Researcher: Which surface does this nanobody cover? The target is a Bacteroidota protein annotated as containing a signal transduction histidine kinase internal region domain.

Target sequence: MAGELKFAETYVRLQQTRFERGLLVNFLVPEEYYHRKIAPVTLQNMIENAIKHNIIDEESPLEIDIYSEDDYIVVRNNLQKKNFVETSNRQGLNNLQSLYHYLSDRAVEIEENKNYFMVKIPLL

Starting nanobody: QVQLVESGGGLVQAEGSLRLSCLVSGDVRSLNYAGWYRQAPGKQREFVARIVGRRFTQYADSVRGRFTISKDNSKKTLYLQMGSLQPEDTAVYYCRLDDADEYWGQGTQVTVSS

Structure prediction before any mutation:
Amino acid sequence: MAGELKFAETYVRLQQTRFERGLLVNFLVPEEYYHRKIAPVTLQNMIENAIKHNIIDEESPLEIDIYSEDDYIVVRNNLQKKNFVETSNRQGLNNLQSLYHYLSDRAVEIEENKNYFMVKIPLL
Amino acid sequence: QVQLVESGGGLVQAEGSLRLSCLVSGDVRSLNYAGWYRQAPGKQREFVARIVGRRFTQYADSVRGRFTISKDNSKKTLYLQMGSLQPEDTAVYYCRLDDADEYWGQGTQVTVSS
Repeated sequence: MAGELKFAETYVRLQQTRFERGLLVNFLVPEEYYHRKIAPVTLQNMIENAIKHNIIDEESPLEIDIYSEDDYIVVRNNLQKKNFVETSNRQGLNNLQSLYHYLSDRAVEIEENKNYFMVKIPLL
Repeated sequence: QVQLVESGGGLVQAEGSLRLSCLVSGDVRSLNYAGWYRQAPGKQREFVARIVGRRFTQYADSVRGRFTISKDNSKKTLYLQMGSLQPEDTAVYYCRLDDADEYWGQGTQVTVSS
């Protein structure tokens, strides 16, 4: 977990030089979770998908919350969907769900409504 | 169908305290993404405090250490305890709930006199 969070934070810092105040990312994972495991690059992939599929600007910021709850890591963003996207969120998420079917007894959970998109990733 | 009603605002002296309440009515799943915003005359609405998930809280730098957000799920009520109030805290305070939709209250006036 600690390595995945550091990798994700570095990626966010890079993206924030590009998007400035249009991209807001909140890391709310306590140190007590740092020893827990997730599949490599999972957090970066979820952040990348949120950035790819949503409008980002200073008047309409994309806000991404990353936090722990009930032995899950939760990645949630507000929805500002683009009209056209080269790749589908569902294809990458289906691959994640399939991978976690082999890694855990608990499934990756996905929730989308008109207000937000949320992925819950079981800690290993 | 979902309604948010703020209460507890009023006039208070500098360094005083107030407790705002936001009663949520209607069919909501949780108060896990609920917060307070404020708008002073002639200014844009600004973030004050919010709850993220079941246990995390965030605060604007201007209120950190002075304000405390909390909730009571059984009463469907969100609270903002405001301490060490200053004239700069004068504003209309709005509660917000992010559920399947985004909901806002009508606001309650807080006025801090010197």

Modeller: It covers a face of strands and adjoining loops, where the target's Leu28 and Tyr67 lie near acidic Glu63, Asp65 and Glu69. Numbering is sequential along each chain, not by an antibody scheme. All structures and changes in binding here are computed, not measured.

Researcher: The binder's Arg29, in CDR1, forms a salt bridge with target Glu111 and hydrogen-bonds to Tyr116. Its Gly53, in CDR2, grazes target Tyr67 and Glu69. Would p.Arg29Asn with p.Gly53Leu mature affinity?

Modeller: No, predicted affinity erodes sharply, and no reliable pose emerges. Asparagine loses arginine's reach and charge, while leucine may crowd a tight turn. The starting nanobody remains our working design, the best so far.

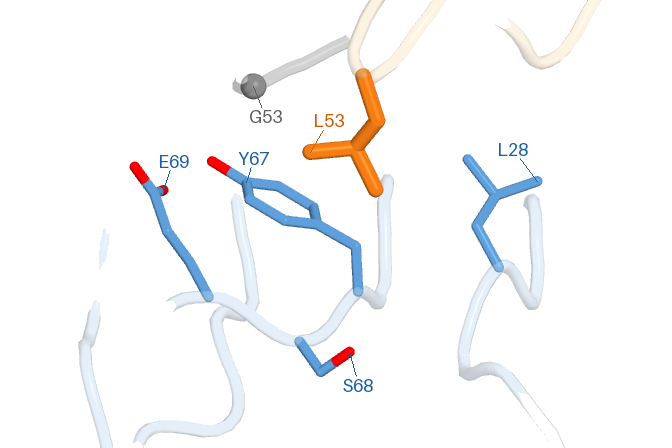
The p.Gly53Leu site near target Leu28, Tyr67, Ser68 and Glu69, with the old residue gray, the new orange and the target blue. Each close-up shows one of several predicted models, with close polar atoms joined by dashes; the description keeps to bonds found in a majority of the models.

Researcher: Binder Tyr33 lies against target Tyr67 and Arg76, hydrogen-bonding to the former, and binder Phe56 covers target Leu28, Pro30 and Tyr67. True or false: p.Tyr33Asp with p.Phe56Leu would favor binding.

Modeller: False; the prediction strongly disfavors it, and the placement is uncertain. Removing both rings from around target Tyr67 probably costs too much packing.

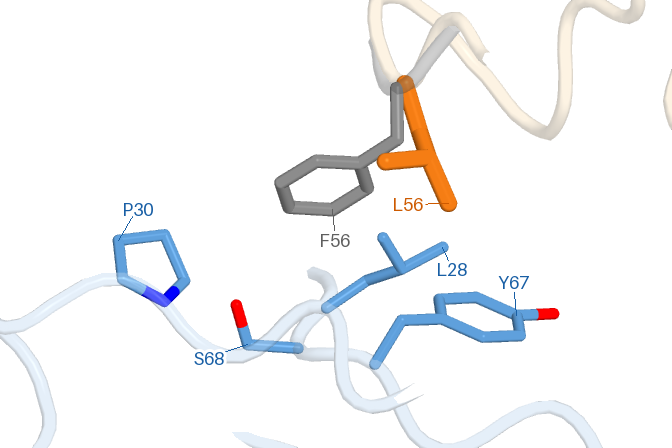
p.Phe56Leu overlaid on the earlier pose, near target Leu28, Pro30 and Tyr67.

Researcher: Binder Gln58 hydrogen-bonds to target Asn26 and touches Leu28. Would p.Gln58Met, with p.Tyr33Phe and p.Phe56His at those same rings, tighten or loosen the grip?

Modeller: Tighten it, the prediction says, so all three enter the working design. Phe33 loses the hydrogen bond but adds target Met118 to its packing. His56 keeps the old contacts and hydrogen-bonds to the target's Ser68 backbone. Met58 rests on target Asn26 and Leu28, and binder Asp101 gains a backbone hydrogen bond with target Asn115. Better nonpolar fit and new bonds may both help, but no single replacement can claim the credit.

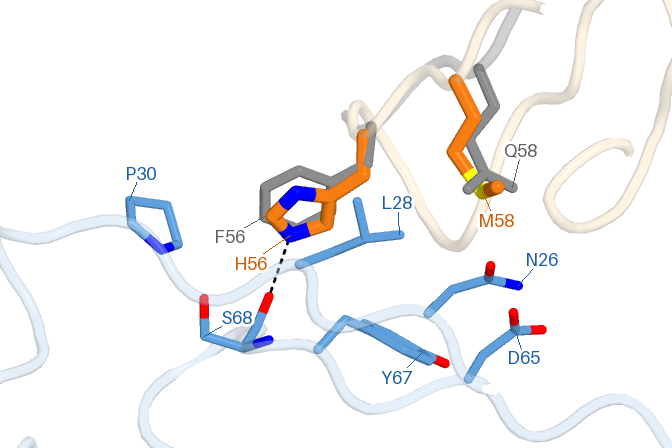
p.Phe56His and p.Gln58Met with target Asn26, Leu28, Pro30, Tyr67 and Ser68.

Researcher: Binder Val52 sits against target Leu28, Asp65 and Tyr67, while Ala100 in CDR3 skims the target's Asn113 to Asn115 loop. Suppose p.Val52Ile, p.Ala100Glu and the reversion p.Phe33Tyr were introduced. What would happen?

Modeller: Predicted binding weakens. Tyr33 regains its bond to target Tyr67 but loses Met118, while Ile52 and Glu100 keep their predecessors' contacts. The added bulk may fit less comfortably.

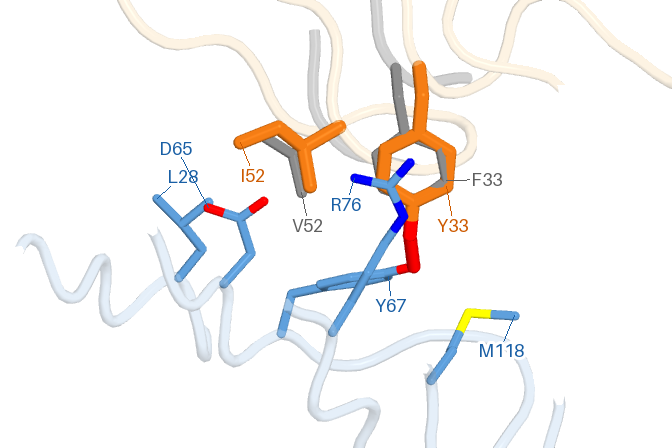
p.Phe33Tyr and p.Val52Ile among target Leu28, Asp65, Tyr67, Arg76 and Met118.

Researcher: Binder Arg50 forms salt bridges with target Glu63 and Asp65, though it lies near the like-charged Arg76. Does p.Arg50Tyr, with p.Val52Lys at the neighboring valine, leave affinity intact?

Modeller: No, computed affinity drops steeply, with no dependable pose. Tyrosine cannot balance those acids, and lysine probably suits the largely nonpolar valine site poorly.

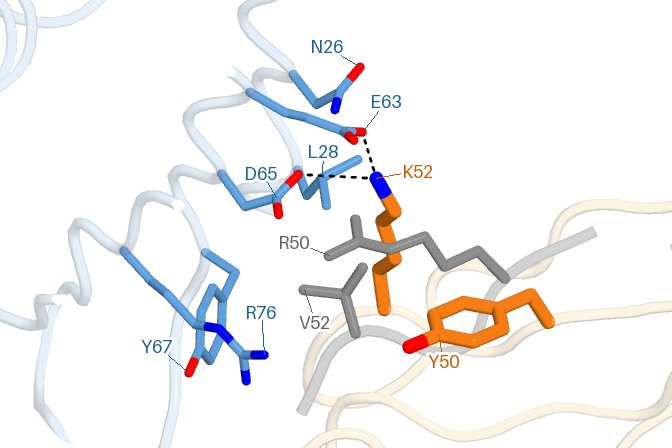
p.Arg50Tyr and p.Val52Lys near target Leu28, Glu63, Asp65, Tyr67 and Arg76.

Researcher: Would p.Gly53Tyr with p.Met58Tyr bind better or worse than the working design? They replace the glycine beside target Tyr67 and the methionine on target Asn26 and Leu28.

Modeller: Much worse, by prediction, and the complex is poorly defined. Either ring could be too bulky, though position 53 is again suspect.

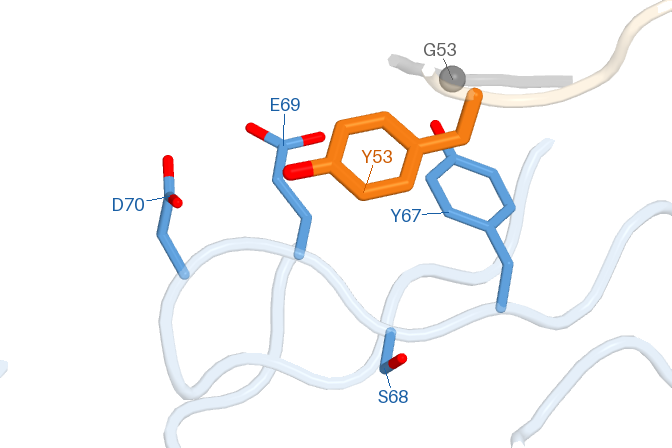
p.Gly53Tyr beside target Tyr67, Ser68, Glu69 and Asp70.

Researcher: Binder Glu102, like Ala100, only brushes target Asn115. Would p.Glu102Gln, p.Ala100Val and p.Gly53Phe together count as affinity-maturing?

Modeller: No, modelled affinity erodes badly, leaving no trustworthy pose. Three large side chains at position 53 have now accompanied this result. Glycine may be needed for space or backbone flexibility, although it is never replaced alone.

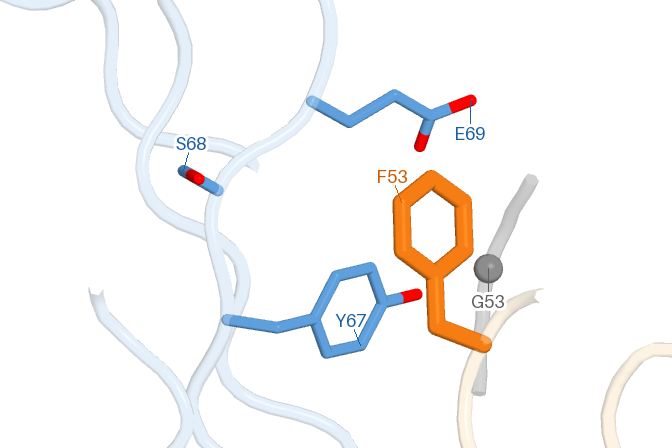
p.Gly53Phe next to target Tyr67, Ser68 and Glu69.

Researcher: Binder Asp101 pairs with target Lys114 and bonds to Asn115, while Phe33 meets target Tyr67, Arg76 and Met118. True or false: p.Phe33Trp with p.Asp101Lys would favor binding.

Modeller: False; expected binding is far weaker, and the docking is unreliable. Lysine would turn a salt bridge into repulsion, and tryptophan may overfill its site.

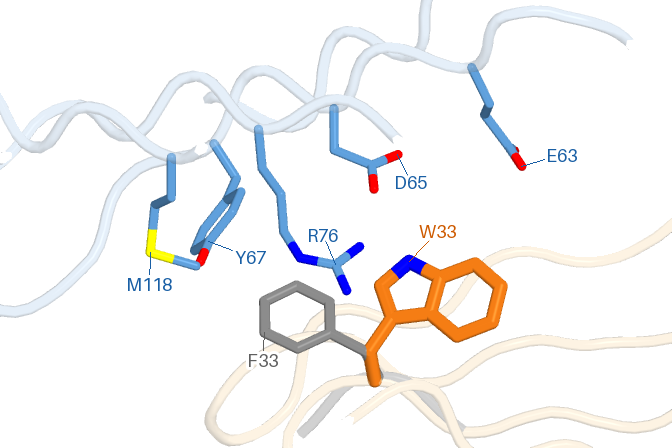
p.Phe33Trp superimposed on the earlier pose, near target Tyr67, Arg76 and Met118.

Researcher: Binder Asn32 in CDR1 and Arg55 in CDR2 have no lasting contact with the target. Would p.Asn32Asp with p.Arg55Thr tighten or loosen the grip?

Modeller: The modelled grip tightens, and both join the working design. Asp32 still makes no steady contact and Thr55 barely reaches target Glu69, so contacts don't explain the gain. An effect on the binder's loop shapes is one possibility.

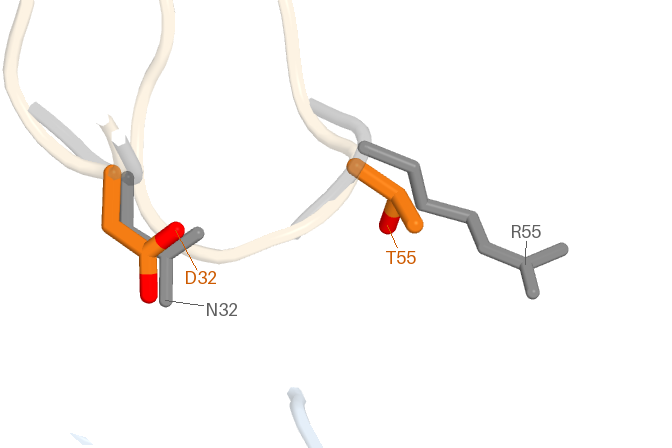
p.Asn32Asp and p.Arg55Thr, with no target residue near enough to draw.

Researcher: Binder Arg54 lies along target Glu69, makes a backbone hydrogen bond with it and pairs with Asp70. Suppose p.Arg54Asn came with p.Val52Trp, against target Leu28 and Tyr67, and p.Glu102Asp at the rim. What follows?

Modeller: Binding would probably weaken greatly, and no convincing pose is found. Asparagine forfeits the charge pairing, and tryptophan is likely too large for valine's place.

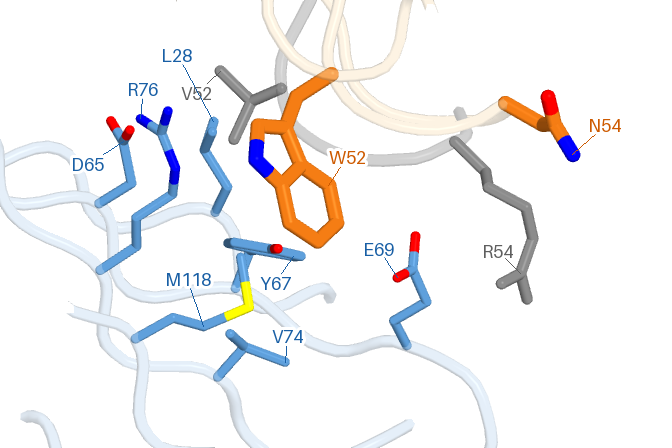
p.Val52Trp and p.Arg54Asn laid over the earlier pose, near target Leu28, Asp65, Tyr67 and Glu69.

Researcher: Binder Phe33 and Val52 both press on target Tyr67. Does p.Phe33Ala with p.Val52Thr leave affinity intact?

Modeller: No, predicted affinity falls heavily, and the arrangement becomes uncertain. Alanine removes the ring, and threonine puts a hydroxyl where a methyl was. Both plausibly weaken the nonpolar center.

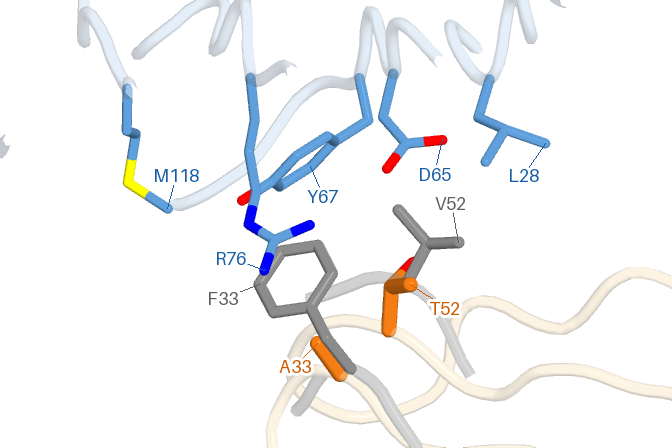
p.Phe33Ala and p.Val52Thr placed on the earlier pose, around target Leu28, Tyr67, Arg76 and Met118.

Researcher: Would p.Arg29Asn, p.Met58Leu and p.Ala100Ser together bind better or worse? The old residues meet target Glu111 and Tyr116, Asn26 and Leu28, and, faintly, the Asn115 loop, respectively.

Modeller: Neither; predicted binding is about the same, so the working design stays. Leu58 keeps methionine's contacts, Ser100 remains marginal, and Asn29 loses steady contact. Arginine's bonds thus look dispensable, which points toward p.Gly53Leu in the first variant, though the background differs.

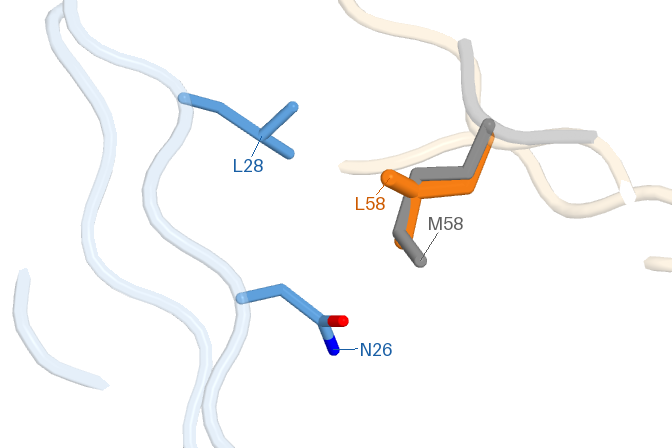
p.Met58Leu against target Asn26 and Leu28.

Researcher: Binder Asp99 makes a backbone hydrogen bond with target Asn115. Would p.Asp99Phe be affinity-maturing alongside p.Arg29Leu, which replaces the arginine on target Glu111?

Modeller: No, computed affinity erodes severely. Leu29 makes no lasting contact, and Phe99 leans on target Asn115 without the bond. Binder Asp101 loses its links to target Lys114 and Asn115. Binder Asp98 gains a backbone bond with target Arg76 but approaches acidic Glu63 and Asp65. Since losing Arg29 is tolerated elsewhere, a displaced CDR3 seems the likelier cause.

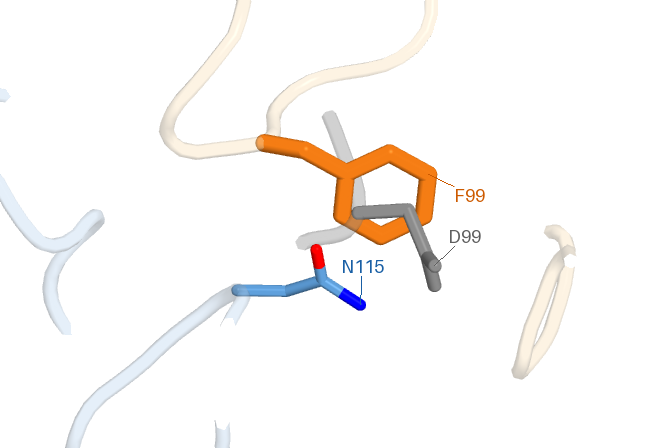
p.Asp99Phe beside target Asn115, with the earlier binder overlaid on the new pose.

Researcher: True or false: p.Phe33Ser with p.Val52Tyr, replacing the two binder residues that flank target Tyr67, would favor binding.

Modeller: False; it is strongly disfavored in the prediction, with no settled pose. A ring at position 52 apparently cannot make up for one lost at 33, and may itself clash.

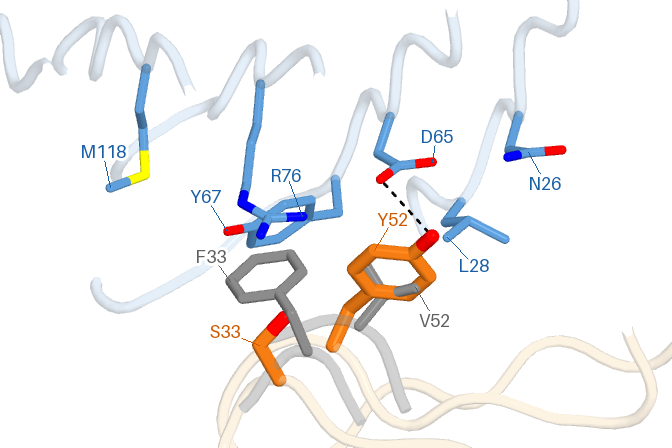
p.Phe33Ser and p.Val52Tyr near target Leu28, Asp65, Tyr67, Arg76 and Met118.

Researcher: At those same positions, would p.Phe33Tyr with p.Val52Ile tighten or loosen the grip, this time leaving Ala100 alone?

Modeller: Loosen it, as modelled, so the pair needs no p.Ala100Glu to lose ground. Both keep all their packing partners, including target Met118, and Tyr33 adds a bond to target Tyr67. The contacts don't account for the loss; a subtly poorer fit might.

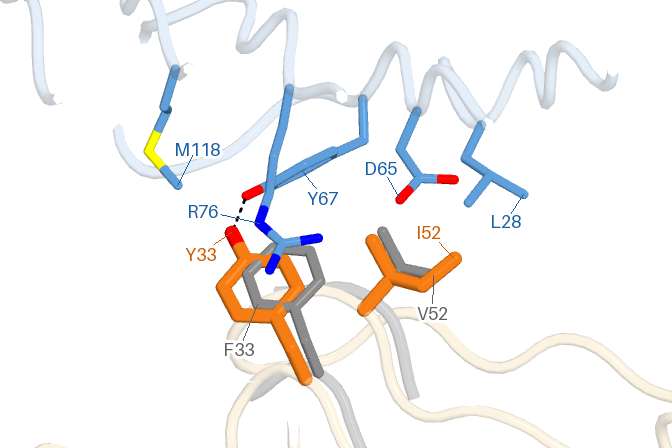
p.Phe33Tyr and p.Val52Ile with target Leu28, Asp65, Tyr67, Arg76 and Met118.

Researcher: Suppose p.Arg29Asp, p.Ala100Ser and p.Asp101Glu were introduced, where the old residues pair with target Glu111, skim the Asn115 loop and pair with Lys114, respectively. What would happen?

Modeller: Probably little change in predicted binding, and none is kept. Asp29 has no steady partner, and Ser100 stays peripheral. Glu101 lacks the backbone bond to target Asn115 but retains the Lys114 salt bridge, suggesting that charge matters more than length there.

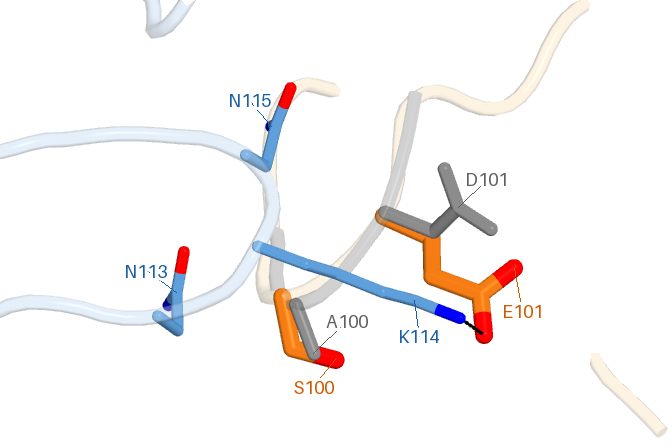
p.Asp101Glu and p.Ala100Ser beside target Asn113, Lys114 and Asn115.

Researcher: Which design comes out best overall?

Modeller: The one carrying p.Asn32Asp, p.Tyr33Phe, p.Arg55Thr, p.Phe56His and p.Gln58Met. It is predicted to bind far better than the start, with a confidently modelled interface.

Its sequence is: QVQLVESGGGLVQAEGSLRLSCLVSGDVRSLDFAGWYRQAPGKQREFVARIVGRTHTMYADSVRGRFTISKDNSKKTLYLQMGSLQPEDTAVYYCRLDDADEYWGQGTQVTVSS

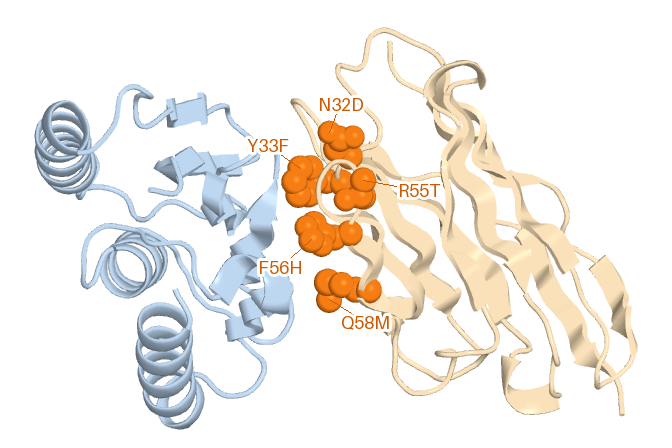
The final complex, with the target pale blue, the binder pale orange and the changed side chains as orange spheres.

Researcher: What does this target want from a binder?

Modeller: The predictions favor a close fit around target Leu28 and Tyr67: phenylalanine at binder position 33, valine at 52, histidine at 56, and methionine or leucine at 58. They favor arginines at 50 and 54 facing the target's acids, Asp99 by target Asn115, and an acid at 101 facing target Lys114. Asp32 and Thr55 help as a pair for unclear reasons, while position 29 looks permissive. They disfavor bulk at 52, 53 or 99, losing or enlarging the ring at 33, and a positive charge at 101. Because replacements always come in groups, each preference is an inference.